The target is a DUF1857 family protein from Gammaproteobacteria, whose sequence, numbered sequentially from the first residue shown, is: MLHFEHTIVINEPRQPAHERIDIESLWKALLFRARYPGHFNPALKCRLLNEQENSFTRVIIAGEMELHDEVTLIPGQEIRTLIDGRHQSMHAESVTRIEQPAPGVLQIRFIYRRDSLGEQGGIDADAYLKSAYVQNDREAVATIREMIAHGWSAAHM

The binder is a nanobody, numbered in the same way, and its starting sequence is: EVQLAESGGGLVEPGGSLRLSCAASGRISNIVQMGWGRQAPGKQRELVATISSRGSTYYVDSVKGRFTISRDNAKNTVYLQMNSLKPEDTAVYYCNAVVLSGFIILGVSWGQGTQVTVSS

Structure prediction before any mutation:
Amino acid sequence: MLHFEHTIVINEPRQPAHERIDIESLWKALLFRARYPGHFNPALKCRLLNEQENSFTRVIIAGEMELHDEVTLIPGQEIRTLIDGRHQSMHAESVTRIEQPAPGVLQIRFIYRRDSLGEQGGIDADAYLKSAYVQNDREAVATIREMIAHGWSAAHM
Amino acid sequence: EVQLAESGGGLVEPGGSLRLSCAASGRISNIVQMGWGRQAPGKQRELVATISSRGSTYYVDSVKGRFTISRDNAKNTVYLQMNSLKPEDTAVYYCNAVVLSGFIILGVSWGQGTQVTVSS
């Protein structure tokens, strides 16, 4: 089981006001990423099912696999995902959490727990996975900053 | 499925240089990171260098300043320029590609490897 976390700082105390992102805008952008991952990576195809106020299912086509990813929302705070390995071909969990650890500081904590690649290609296979998750999240945050800077709003959805 | 084809390995004297190439084919649109690992005899495979689709690079300390990873997005090819080679760089070098599907990483694809031997 591969388990790791990392954080990305969104706002720092001395950051210019025009570069700051408010929590509501950040939440809406993170939810947009969770619902429509193809806007962040066009190769990702995802169909939504069972939409409820604070949950939905993503049907993800991953090579030959079809995976059902259960998304649970704590509005304004967390997005949790689960592909349950007891019922599917792989196990993957994530948490994306908005945090305010100090005045003027806004950050995102990403937590991952999933099946390890382990001995496949050696122990370093998991190191490559971790590197790619971290980089993918950093690129997603960069995209979110550009979207908000150019006037993106979930109200147009 | 991603296929990787490595080339450029060989025998070289200490202080010499080699350039490795790795061409990706198949479902390449899902690739978010490419890189190189190496495995010396009797050792575990270790990370050497990575490059993201946006061009961000990472190197292990033992190769910083000597190795340079680069990519040609039009050809879906990554290169590893290896300079100032040392006997401890002797290994099979494997190209890899990380394929992502949303928050799920489907896996790491590895090439067949290319031998680099540094000896007098």
């Amino acid at each position: 089981m591969l388990h790791f976390e990392h954080t990305i700082v969104i706002n720092e105390p001395r950051q210019p006001a025009h570069e700051r992102i408010d929590i509501e805008s950040l939440w809406k952008a993170l939810l947009f990423r969770a619902r429509y991952p193809g806007h962040f990576n066009p190769a990702l195809k995802c169909r939504l099912l069972n939409e409820q106020e604070n949950s939905f299912t993503r049907v993800i086509i991953a090579g030959e696999m079809e995976l059902h990813d259960e998304v649970t929302l704590i509005p304004g705070q967390e997005i949790r995902t689960l592909i349950d390995g007891r019922h599917q071909s792989m196990h993957a969990e994530s948490v994306t959490r908005i945090e305010q650890p100090a005045p003027g500081v806004l950050q995102i904590r990403f937590i991952y727990r999933r099946d390890s690649l382990g001995e496949q290609g050696g122990i370093d296979a998991d190191a490559y996975l971790k590197s790619a998750y971290v980089q993918n999240d950093r690129e997603a945050v960069a995209t979110i900053r550009e979207m908000i800077a150019h006037g993106w709003s979930a109200a147009h959805m | 499925e991603v296929q990787l084809a490595e080339s450029g390995g060989g025998l070289v004297e200490p202080g010499g240089s080699l350039r490795l190439s790795c061409a990706a084919s198949g479902r390449i649109s899902n690739i978010v990171q490419m890189g190189w690992g190496r495995q010396a005899p009797g050792k575990q495979r270790e990370l050497v260098a990575t490059i993201s689709s946006r061009g961000s690079t990472y190197y292990v300390d033992s190769v910083k300043g000597r190795f340079t990873i680069s990519r040609d997005n039009a050809k879906n090819t990554v290169y590893l320029q290896m300079n100032s080679l040392k006997p401890e760089d002797t290994a099979v070098y494997y190209c890899n590609a990380v394929v992502l599907s949303g928050f799920i990483i489907l896996g790491v694809s590895w090439g067949q490897g290319t031998q680099v031997t540094v000896s007098s």

Every structure, contact and binding effect described here is computed, and however plausible, none has been measured.

## Candidate 1: N96→V

The starting nanobody is the first working design. The substitution replaces N96, in the third binding loop (CDR3), where the asparagine packs against Y128 of the target. Predicted affinity is essentially unchanged, so N96 stays. The model gives no reliable placement for V96, so its contacts cannot be read. The result suggests only that the polar side chain of N96 is not critical in this background.

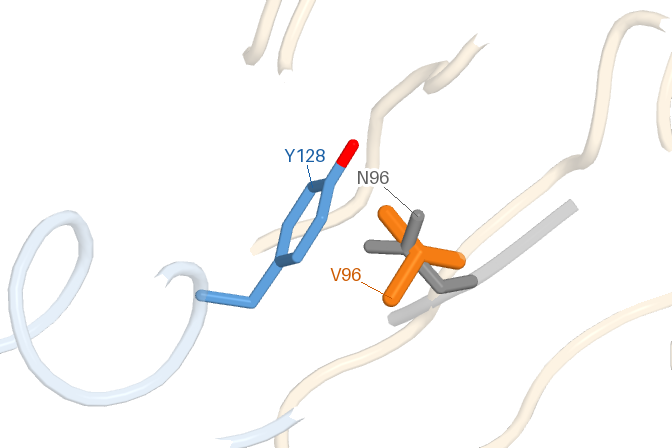
Close-up of N96→V beside target residue Y128, with the old side chain in gray, the new one in orange and the target in blue. In every panel, a dashed line is a polar contact in that particular model; the discussion ignores those that don't recur across predictions.

## Candidate 2: V98→R

V98, also in CDR3, rests on target residue A132. The substitution exchanges this small nonpolar side chain for a long, positively charged one. In silico, the candidate performs on a par with the working design, which is kept. R98 hydrogen-bonds to S131 and gives up the contact with A132. Nearby, binder residue Q33 loses its own hydrogen bond to S131 but packs on Q135, while T50 leaves Y128. New contacts probably offset lost ones.

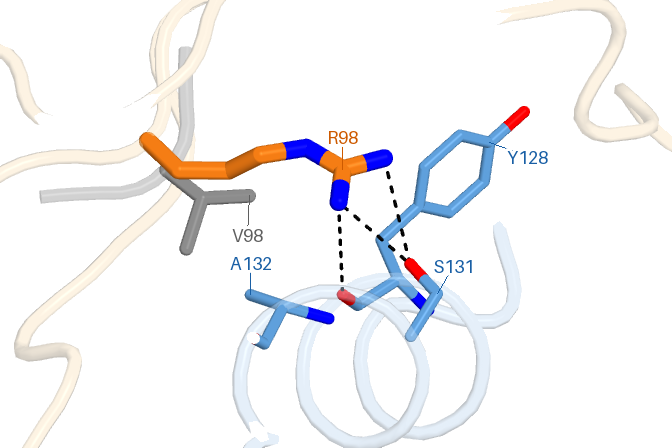
Close-up of V98→R with target residues Y128, S131 and A132.

## Candidate 3: S52→Q with V108→Y

Two substitutions are made together. S52, in the second binding loop (CDR2), packs on Q135 of the target and hydrogen-bonds to E139; V108, late in CDR3, packs on L117 and L129. The pair is expected to reduce affinity, and neither is carried forward. Neither new side chain is placed dependably, so the contacts do not explain the loss. Both replacements are bulkier than the originals, and crowding is possible at either site, but the blame cannot be divided.

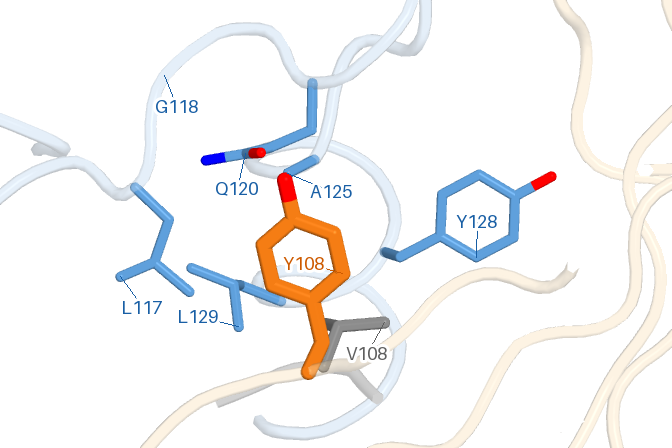
Close-up of V108→Y with target residues L117, G118, Q120, A125, Y128 and L129.

## Candidate 4: S52→T

Here S52 is changed alone, from the same working design, in which it packs on Q135 and hydrogen-bonds to E139. No meaningful change in affinity is predicted, and serine remains. T52 keeps the hydrogen bond to E139 and packs on both target residues. Threonine retains serine's hydroxyl and adds only a methyl group, which plausibly accounts for the close match.

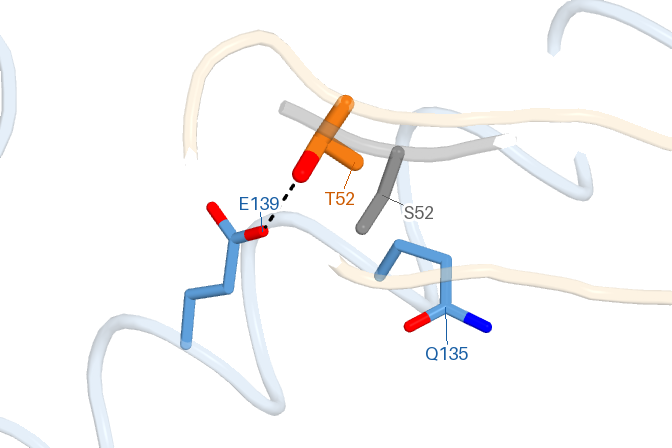
Close-up of S52→T with target residues Q135 and E139.

## Candidate 5: S101→M

S101 lies in the middle of CDR3, where its short side chain makes only glancing contact with L44, I60, I61 and A62 of the target. Replacing it with methionine gives a predicted gain, and M101 enters the working design. The new side chain packs on M65. Elsewhere, the binder's R54 forms a salt bridge with E139, and I104 packs on E93. A likely reason for the gain is that a long nonpolar side chain suits this largely nonpolar patch better than a small polar one.

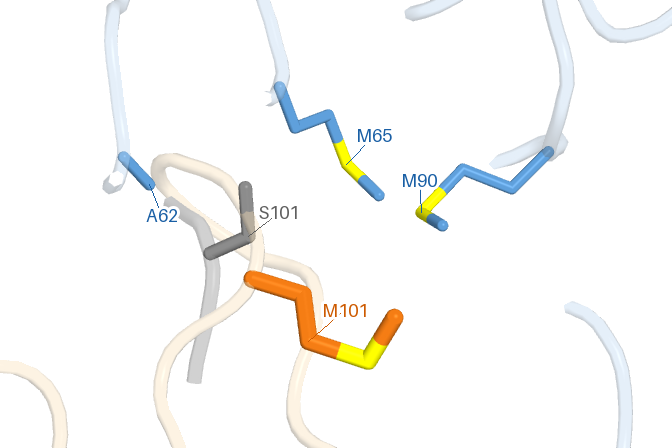
Close-up of S101→M with target residues A62, M65 and M90.

## Candidate 6: L106→V

In the working design, L106 of CDR3 packs on A132 and Y133, and its backbone hydrogen-bonds to R114 and Y133. The substitution shortens the side chain while keeping it nonpolar. The candidate neither outperforms nor underperforms the working design in silico, so L106 is retained. V106 packs on M65 instead, and its backbone bonds no longer appear. M101 gains contacts with I60 and E66, but the R54 salt bridge with E139 disappears. These exchanges may roughly cancel.

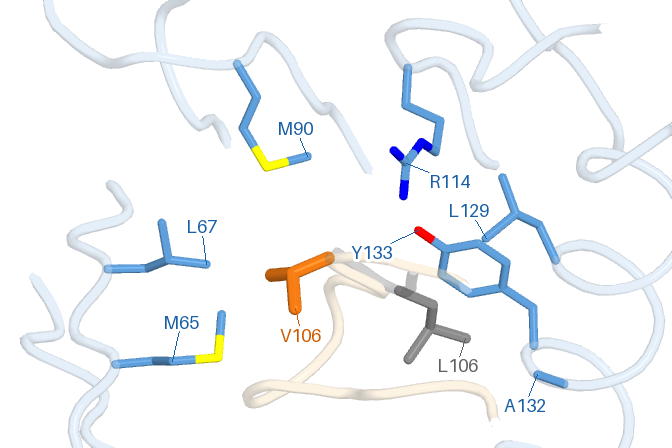
Close-up of L106→V with target residues M65, L67, M90, R114, L129, A132 and Y133.

## Candidate 7: L106→T

The same leucine, with the same contacts to R114, A132 and Y133, is now replaced by threonine. Predicted affinity rises sharply, and T106 joins M101 in the working design. T106 packs on M90, N30 in the first binding loop (CDR1) reaches A62, and M101 adds I60. Yet the leucine's listed contacts and the R54 salt bridge vanish, much as they do with valine. Threonine is close to valine in size but more polar, so polarity may matter here; the contacts alone do not explain so large a difference.

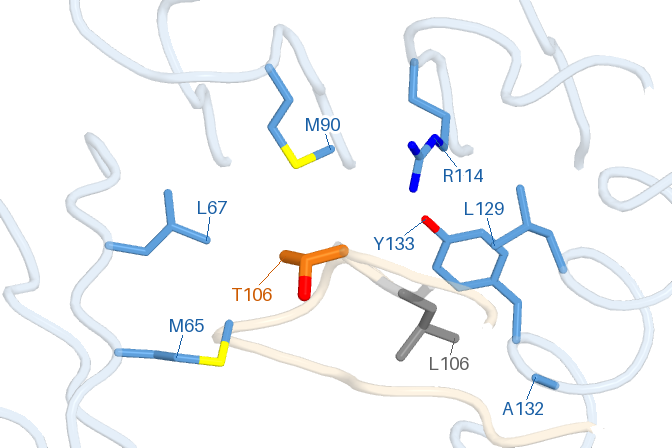
Close-up of L106→T with target residues M65, L67, M90, R114, L129, A132 and Y133.

## Candidate 8: F103→H with I105→L

Both substitutions fall in CDR3. F103 packs on R33, A34, R58 and T81 of the target. I105 packs on L129, A132 and Y133, and its backbone hydrogen-bonds to R114 and Y133. The pair brings a large predicted loss, and the working design stands. H103 hydrogen-bonds to R58 but packs only on A34, whereas L105 keeps every contact of the isoleucine. The smaller, more polar ring at 103 is therefore the likelier weakness, though the two changes are not separated.

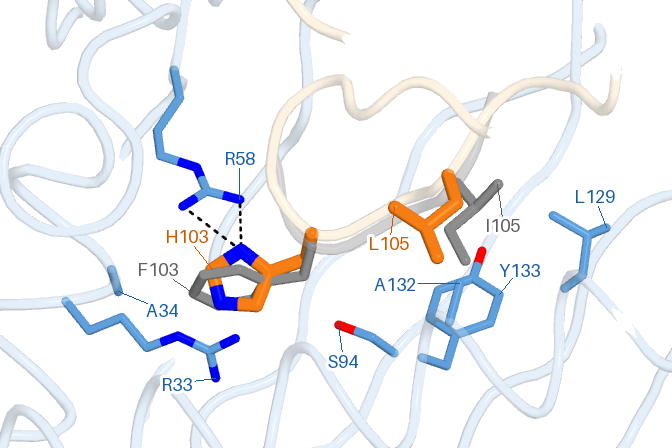
Close-up of F103→H and I105→L with target residues R33, A34, R58, S94, L129, A132 and Y133.

## Candidate 9: Y58→V

Y58, at the end of CDR2, has no steady contact with the target. The substitution trades its large aromatic ring for a small nonpolar side chain. The candidate outperforms the working design in silico, and V58 is carried forward. V58 itself only brushes Q135. R27 of the binder now packs on M65, while I104 leaves M90. These modest shifts do not clearly explain the gain; relief from an unused bulky side chain is one possibility.

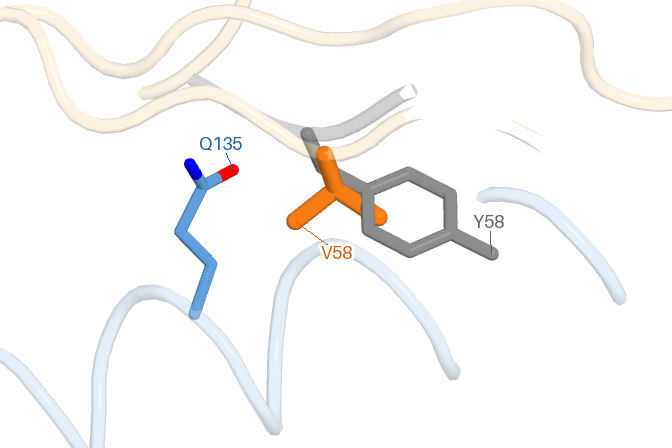
Close-up of Y58→V with target residue Q135.

## Candidate 10: M101→F with F103→D

M101 now packs on I60, I61, M65, E66 and L67, and F103 still packs on R33, A34, R58 and T81. One substitution puts an aromatic ring at 101; the other puts a negative charge at 103. Predicted affinity falls steeply, and both original residues stay. F101 keeps all the methionine's contacts and adds A62. D103 forms a salt bridge with R58 but loses the phenylalanine's packing and sits near D69, which carries a like charge. That makes D103 the more probable cause, without clearing F101.

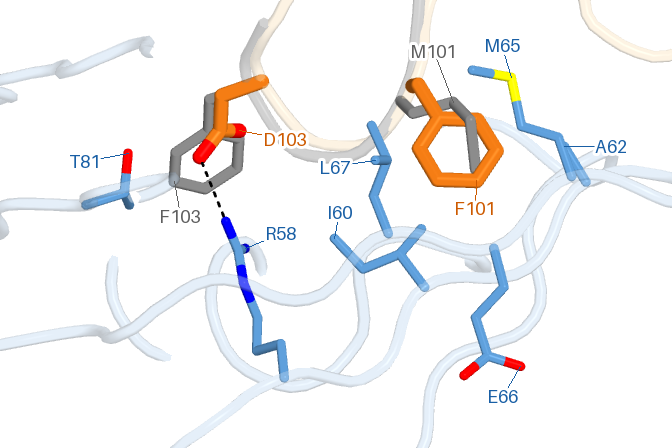
Close-up of M101→F and F103→D with target residues R58, I60, A62, M65, E66, L67 and T81.

## Candidate 11: Q33→I with T57→I

Q33 of CDR1 packs on A132, and T57 of CDR2 touches Q135 only lightly. Both become isoleucine. The pair is expected to enhance affinity, and both substitutions enter the working design. I33 packs on A132 and Q135, while I57 makes no more of Q135 than the threonine did. S56 and N96 gain hydrogen bonds to Q135 and Y128 respectively, though S52 no longer packs on Q135. A nonpolar side chain at 33 plausibly suits A132, but this candidate alone cannot assign the credit.

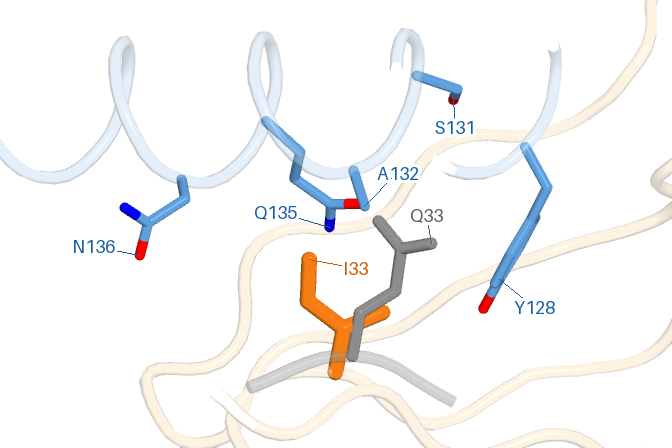
Close-up of Q33→I with target residues Y128, S131, A132, Q135 and N136.

## Candidate 12: M101→S

This substitution restores serine at 101, where the methionine packs on I60, I61, A62, M65, E66 and L67. The result is a large predicted loss, and M101 remains. S101 packs on A62 alone. F103 also loses T81, T106 loses M90, and the S56 hydrogen bond to Q135 disappears. The short, polar side chain probably leaves much of the nonpolar patch uncovered, consistent with the gain when methionine first replaces serine.

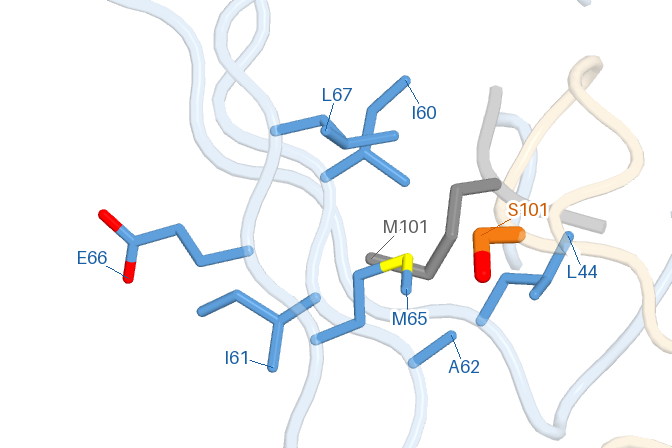
Close-up of M101→S with target residues L44, I60, I61, A62, M65, E66 and L67.

## Candidate 13: I57→T

I57, which only grazes Q135, is returned to threonine while I33 is left in place. Predicted affinity holds level, and the working design keeps I57. T57 grazes Q135 just as lightly, although R27 loses a salt bridge with E64 and V108 loses L129. Since either residue serves at 57, the earlier paired gain more likely comes from I33.

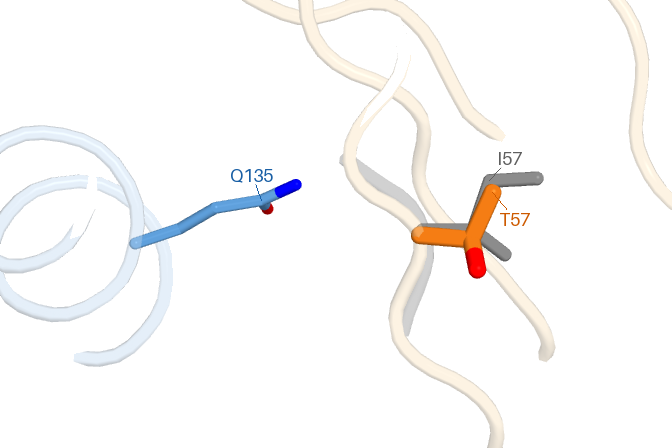
Close-up of I57→T with target residue Q135.

## Candidate 14: I33→L with F103→Y

I33 packs on A132 and Q135; F103 packs on R33, A34, R58 and T81. Each is exchanged for a close relative. Even so, the candidate underperforms badly in silico, and neither substitution is kept. L33 preserves both contacts. The side chain of Y103 hydrogen-bonds to the backbone of A34 but no longer packs on R58. The added polar hydroxyl may be poorly suited to this site, though the pairing leaves leucine's share unknown.

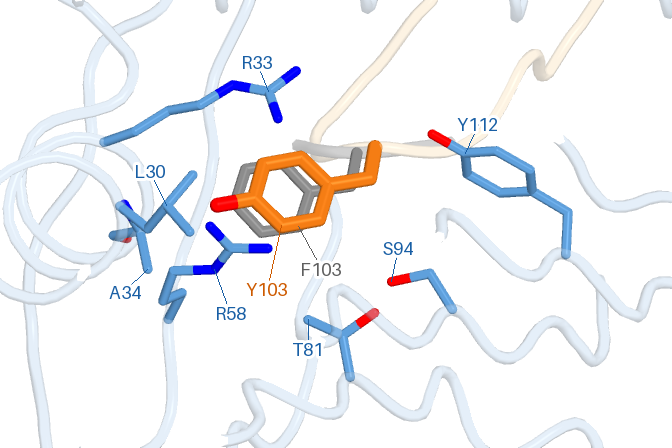
Close-up of F103→Y with target residues L30, R33, A34, R58, T81, S94 and Y112.

## Candidate 15: N30→F with S56→N

N30 of CDR1 packs on A62, while S56 of CDR2 hydrogen-bonds to Q135 through both its backbone and its side chain. The pair is expected to reduce affinity greatly, and the working design is unchanged. F30 spreads over A43, A62 and G63, but N56 packs on E139 and loses both bonds to Q135, and V58 also leaves Q135. Those lost polar contacts may outweigh the added aromatic packing, but the two effects are not isolated.

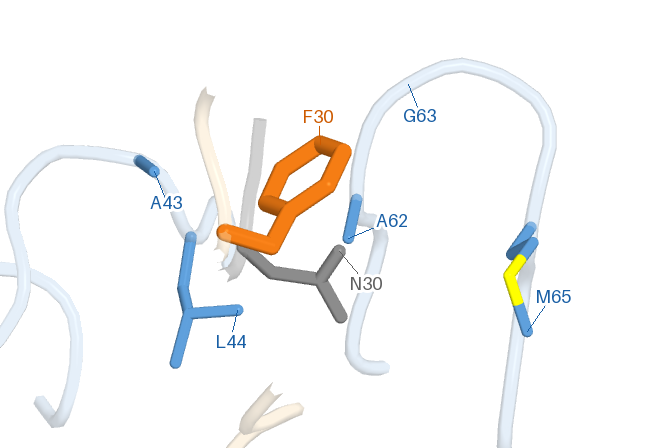
Close-up of N30→F with target residues A43, L44, A62, G63 and M65.

## The resulting design

The best design overall is the one established by candidate 11. It carries Q33→I, T57→I, Y58→V, S101→M and L106→T, with a large predicted gain over the starting nanobody: EVQLAESGGGLVEPGGSLRLSCAASGRISNIVIMGWGRQAPGKQRELVATISSRGSIVYVDSVKGRFTISRDNAKNTVYLQMNSLKPEDTAVYYCNAVVLMGFIITGVSWGQGTQVTVSS

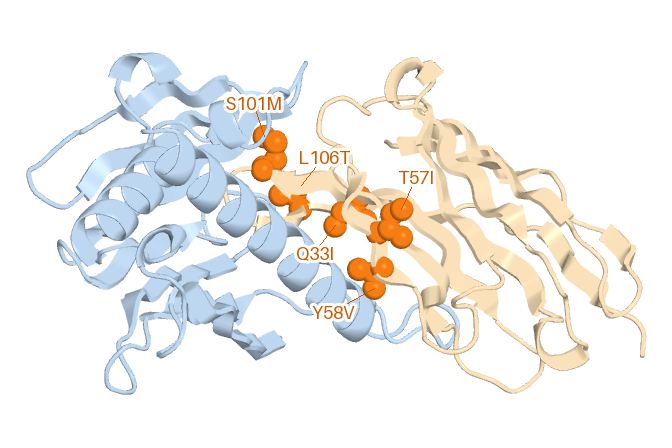
The whole final complex, with the target in pale blue, the binder in pale orange and the side chains that differ from the start as orange spheres.

## What this target wants from a binder

The predictions favor a CDR3 that covers the target's nonpolar surface. The clearest case is 101, where a long, flexible nonpolar side chain such as methionine covers I60, I61, A62, M65 and L67; serine does worse in both directions of the exchange, and phenylalanine is untested alone. Position 103 appears to need phenylalanine against R33, A34, R58 and T81. Histidine, aspartate and tyrosine all appear in heavily losing candidates, but always beside a second substitution. At 106, threonine is favored over leucine and valine, for reasons the contacts leave open.

Around Q135 and A132, the predictions favor isoleucine at 33 and valine rather than tyrosine at 58. Position 57 accepts threonine or isoleucine. At 52, a small hydroxyl side chain that reaches E139 is enough, and serine and threonine serve equally. S56 is best kept for its hydrogen bonds to Q135, and N30 beside it, though their replacements are tested only together. Positions 96 and 98 tolerate the single changes tried in the starting background.

What to avoid, on these predictions, is a short polar residue at 101 and, with less certainty, polar or charged replacements at 103. A new hydrogen bond or salt bridge there does not appear to repay lost nonpolar packing.